Engineer: How does a small helical binder cover a surface where aromatic side chains lie among charges and exposed backbone groups? That is the problem posed by this SnoaL-like domain-containing protein from Pseudomonadota.

The target sequence is: MSTENSLQKSPNLPEFLQPIFQCIDKKDFESLDRFFTDDFRLYFAHYTLQGIKQGIGFVGAFDLRLPKYEHVMGDIYVGEHLTYFDGVLRVWLPDETVIETPFWDKIEVDPSTGKISTMYAIFSIAAVPEAYWKDLKPEDFA

The starting 64-residue minibinder is: MTEEELASYFIFFTAQVRKLNEVFEEYLEDKDDDDSDASEKAKELFEKIKKEQKEALRELLEED

Analyst: All the structures and effects on binding are computed estimates, with none measured.

Engineer: Does R18M, in the binder's first helix, retain, exceed or fall short of the starting design's binding?

Analyst: It falls short, by prediction. Met18 still lies against target Tyr43, His46 and Ile122, but loses arginine's hydrogen bonds to target Thr48 and the backbone of Ala45, His46 and Tyr47. A thioether cannot replace those donors, which probably explains the drop.

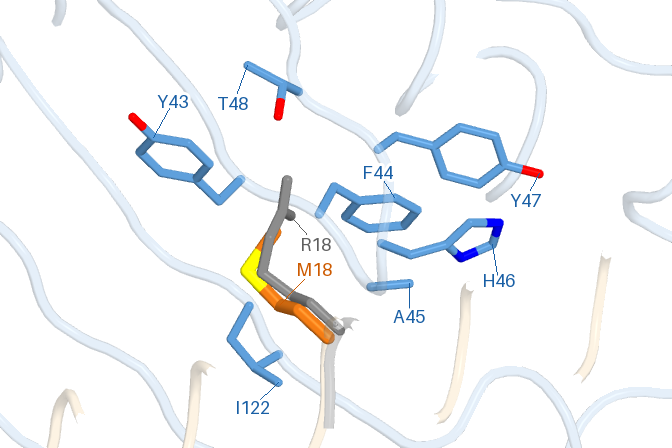
R18M near target Tyr43, His46 and Thr48, with the old side chain gray, the new orange and target residues blue. The close-ups each come from a single predicted structure, whose polar contacts are dashed; only those that persist from model to model count as bonds in the text.

Engineer: Should I expect E29D to leave binding intact, or change it?

Analyst: Expect it intact. Further along the first helix, Glu29 only grazes target Lys134, while Asp29 forms a salt bridge with it. Such a peripheral pair may be worth little in water. The parent sequence, our best so far, stays.

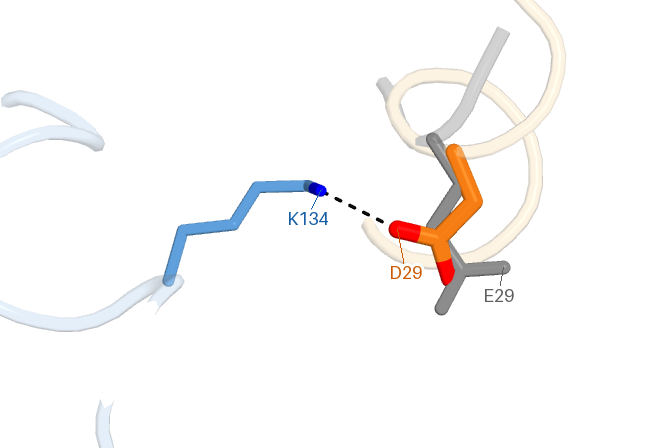
E29D beside target Lys134.

Engineer: How do you rate K50Y for affinity: positive, negative or null?

Analyst: Positive, in the prediction. On the second helix, Lys50's salt bridge to target Asp86 gives way to a ring resting against Asp86, Pro102 and Trp104. A broad aromatic face plausibly suits the proline and indole better than a flexible chain. Tyr50 enters the parent sequence.

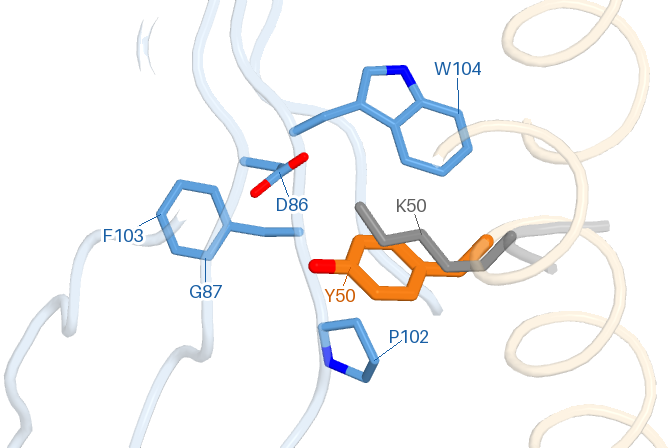
K50Y among target Asp86, Pro102 and Trp104.

Engineer: If Y50L were made, would the binder be stronger or weaker?

Analyst: Weaker, as modelled. Leu50 keeps target Pro102 and reaches Ser124, but loses Asp86 and Trp104. Hydrophobicity alone seems insufficient here, so tyrosine stays.

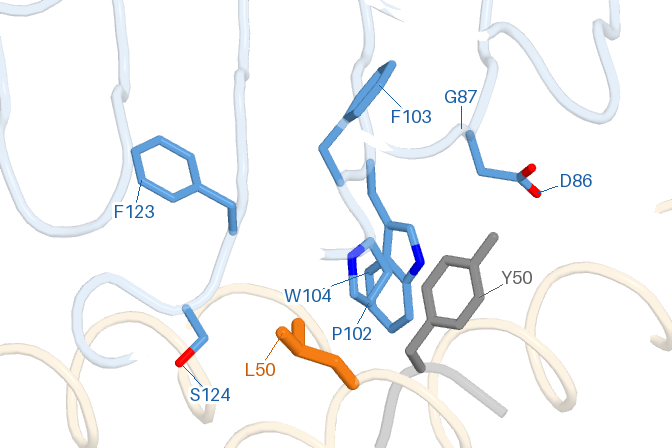
Y50L near target Asp86, Pro102, Trp104 and Ser124.

Engineer: Does D32W raise binding?

Analyst: It doesn't; predicted binding is flat. Neither residue makes lasting target contact from this loop between the binder's helices, so the indole apparently finds nothing to cover. Asp32 remains.

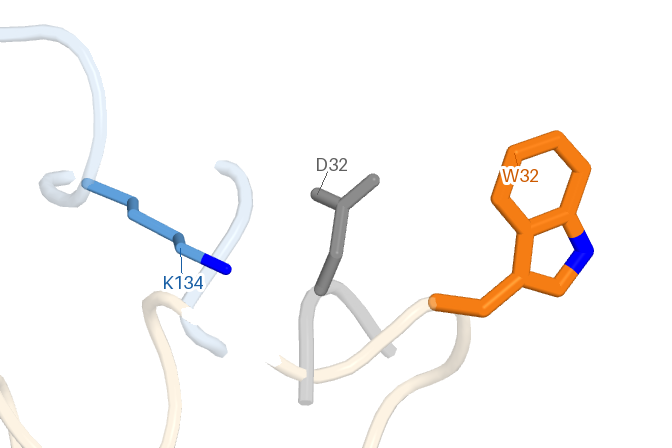
D32W with target Lys134.

Engineer: Does the Y50Q variant bind less well than the parent sequence?

Analyst: Yes, it is predicted to bind less well. Gln50 touches target Pro102 and Trp104 but no longer Asp86. Like leucine, it probably covers this patch less fully than tyrosine, which stays.

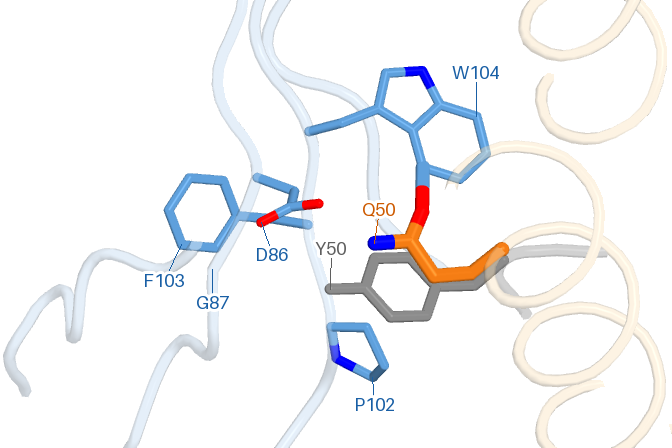
Y50Q near target Asp86, Pro102 and Trp104.

Engineer: Does D32E retain, exceed or fall short of the parent sequence's binding?

Analyst: It retains it, in the model. The longer acid finds no steady partner on the target either, suggesting a tolerant loop position. The change is not kept.

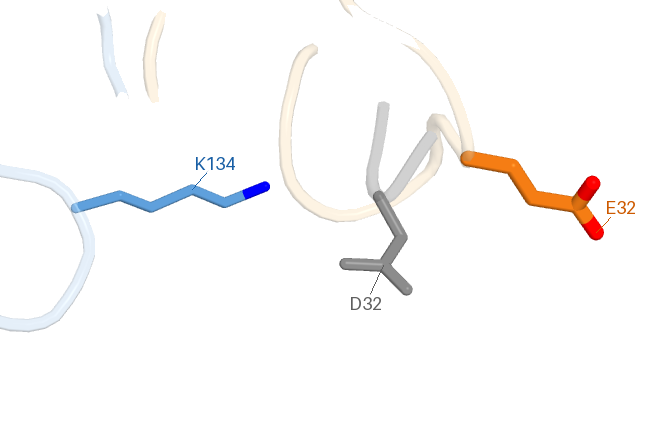
D32E with target Lys134.

Engineer: Should I expect F24L, F46I, I49L and K54R together to alter binding?

Analyst: Yes, expect it to worsen. In the first helix, Leu24 keeps target Ala126 but loses Ile125 and Trp133. In the second, Ile46 merely brushes target Ser124 and Ala126, where phenylalanine met Pro102, Trp104, Phe123 and Ser124. Leu49 loses a faint touch on target Trp104. Arg54 keeps the salt bridge to target Asp86, drops that to Asp75, and reaches Pro102 and the Gly87 backbone. Losing the rings is a plausible cause, but no change is isolated, and none is kept.

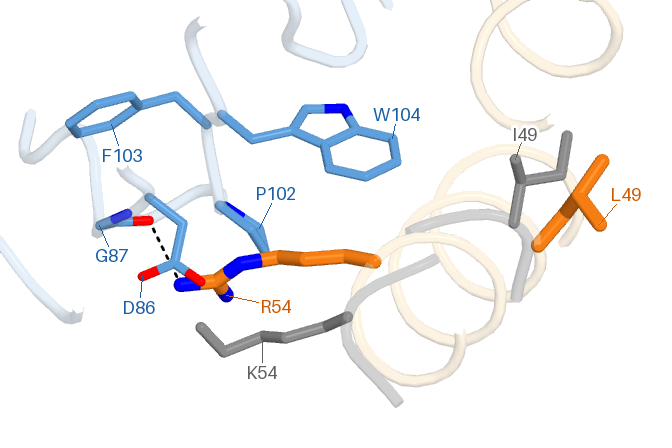
K54R and I49L near target Asp86, Gly87, Pro102 and Trp104, with the old binder laid onto the new pose.

Engineer: How do you rate F10Y, T14V, K43I and L61I together?

Analyst: Positive for predicted affinity. In the first helix, Tyr10 preserves phenylalanine's contacts with target Tyr84, Trp104, Lys106 and Tyr120, and adds hydrogen bonds to the Trp104 and Lys106 backbone. Val14 gives up threonine's hydrogen bond to target Trp104 and nestles against Tyr120 and Ile122. In the second helix, Ile43 offers a nonpolar partner to target Ala126 and Ala127, which lysine also touched, and Ile61 keeps Tyr77. The new hydroxyl may help, but credit belongs to the set, and all four enter the parent sequence.

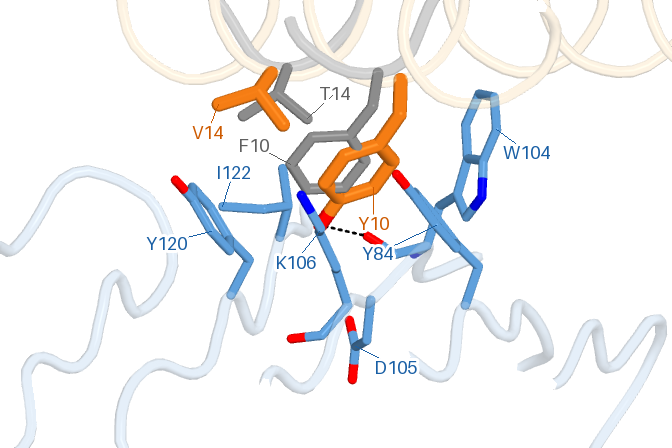
F10Y and T14V among target Tyr84, Trp104, Lys106, Tyr120 and Ile122.

Engineer: With R18W, N21L, D34Y and Y50P, would the binder be stronger or weaker?

Analyst: Far weaker, by prediction, and it cannot be placed reliably, so the new contacts are unknown. The set removes binder Arg18's hydrogen-bond network, Asn21's bonds to the backbone of target Phe123 and Ile125, and Tyr50's ring. Proline may also disrupt the second helix. Moving loop Asp34's charge away from target Glu130 could help, but the effects cannot be separated. All are discarded.

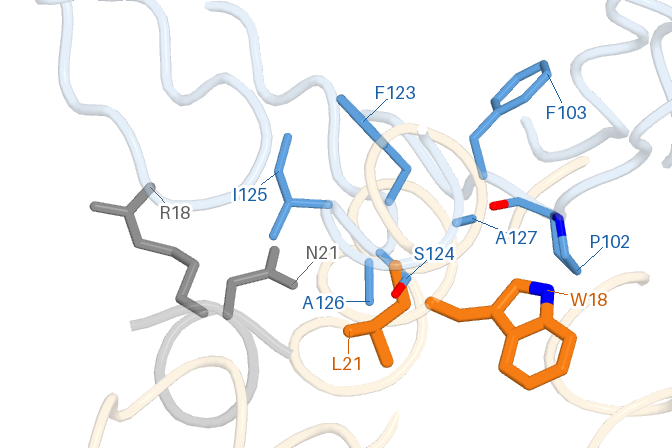
R18W and N21L with target Phe123, Ile125 and Ala126, the variant laid onto the earlier design's pose.

Engineer: Does E25L raise binding?

Analyst: No, computed binding is level. On the first helix, Leu25 loses glutamate's hydrogen bond to target His46 but still lies against His46 and Trp133. That bond seems dispensable, or else nonpolar contact offsets it. Glu25 remains.

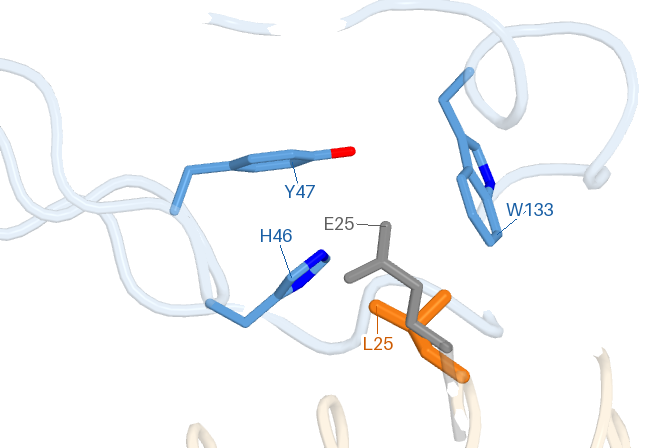
E25L beside target His46 and Trp133.

Engineer: Does the A7L variant bind less well than the parent sequence?

Analyst: Yes, less well, in the model. Early in the first helix, Ala7 skims target Tyr84, and Leu7 only skims Tyr84 and Lys106. Nearby, binder Met1 and Glu3 lose target Leu7, while contacts appear elsewhere. These shifts don't clearly explain the decline. Alanine stays.

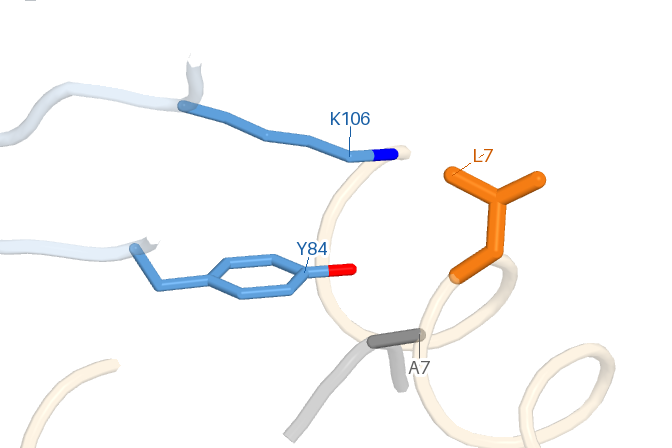
A7L near target Tyr84 and Lys106.

Engineer: Does L57D retain, exceed or fall short of the parent sequence's binding?

Analyst: It is predicted to fall far short, with no dependable placement on the target. Leu57, on the second helix, rests against target Trp104. A carboxylate there would probably shed water without compensation, so it is rejected.

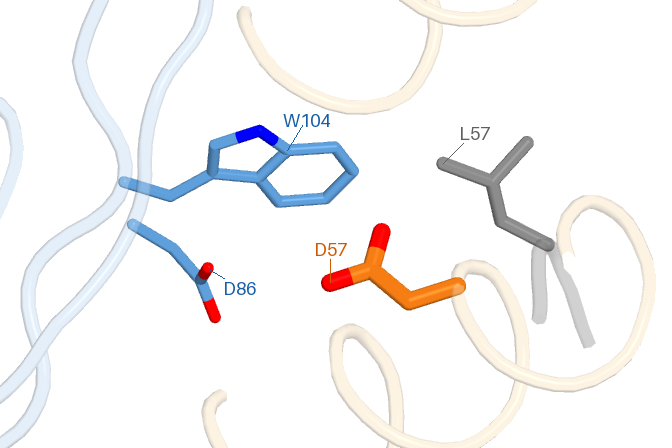
L57D near target Asp86 and Trp104, the variant laid onto the earlier design's pose.

Engineer: Should I expect L57F to leave binding intact, or change it?

Analyst: Expect a change for the better. Phe57 keeps target Trp104 and extends to Tyr77 and Tyr84. A larger nonpolar ring seems to fill this aromatic cluster, consistent with aspartate faring so badly. It enters the parent sequence.

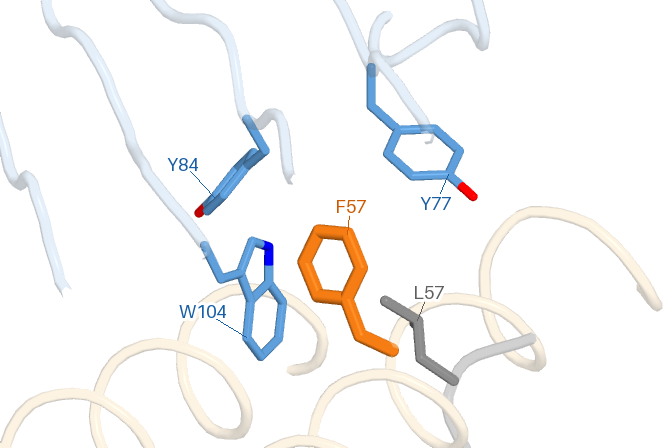
L57F among target Tyr77, Tyr84 and Trp104.

Engineer: How do you rate T2R, E3V, N21R and R58H together?

Analyst: Strongly negative for predicted affinity, and the binding geometry is too uncertain to read. In the parent sequence, Thr2 has no stable contact, Glu3 hydrogen-bonds to target Tyr84, and Arg58 grazes target Asp75 and Tyr77. Arginine may be too long to reproduce binder Asn21's bonds to the target backbone. Both sets that replace Asn21 fare very badly, though neither isolates it. Nothing is carried forward.

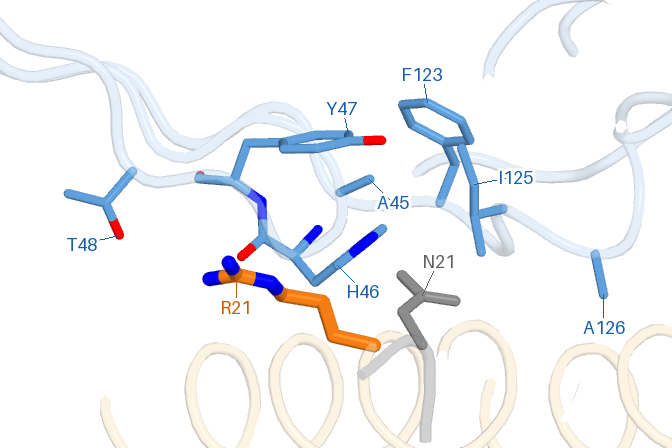
N21R near target His46, Phe123 and Ile125, the variant laid onto the earlier design's pose.

Engineer: Would A7E make a stronger or weaker binder?

Analyst: Neither; the prediction is comparable. Where alanine hardly reaches the target, Glu7 hydrogen-bonds to its Tyr84 and forms a salt bridge with Lys106. It also approaches target Glu108, and repulsion may cancel the gain. Since glutamate is tolerated, size alone is unlikely to explain leucine's result. Ala7 stays.

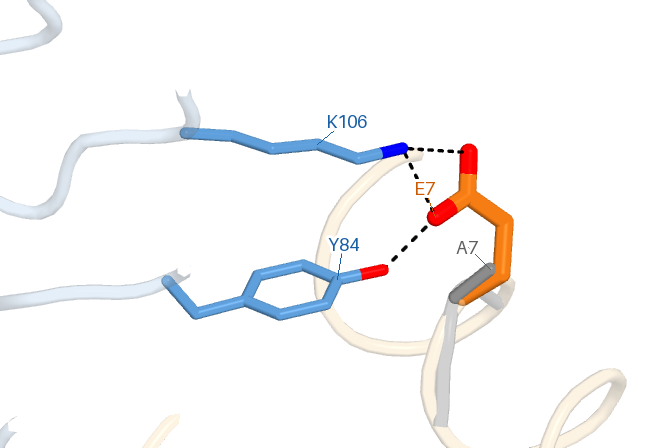
A7E beside target Tyr84 and Lys106.

Engineer: Which design is best overall?

Analyst: The one carrying F10Y, T14V, K43I, K50Y, L57F and L61I. It is predicted to bind far better than the start, with a confidently modelled interface.

Its sequence is: MTEEELASYYIFFVAQVRKLNEVFEEYLEDKDDDDSDASEKAIELFEKIYKEQKEAFRELIEED

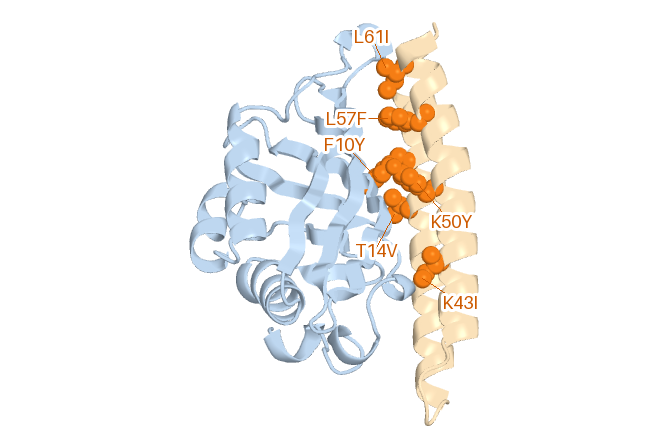
The final complex, with the target pale blue, the binder pale orange and side chains that differ from the start as orange spheres.

Engineer: What does this target want from a binder?

Analyst: The predictions favor aromatic rings around target Trp104: binder Tyr50 toward the target's Pro102 and Asp86, and binder Phe57 toward its Tyr77 and Tyr84. They also favor binder Arg18, which supplies hydrogen bonds around the target's His46 loop.

With less certainty, because they change only in groups, they favor binder Tyr10 and Asn21 for bonding to the target backbone, Phe24 and Phe46 for broad contact, and branched nonpolar residues at 14, 43 and 61. Binder positions 25, 29 and 32 tolerate the changes tried, and added salt bridges from 7 or 29 bring no predicted gain. The changes to avoid are methionine at 18, leucine at 7, smaller nonaromatic residues at 50 and, especially, aspartate at 57.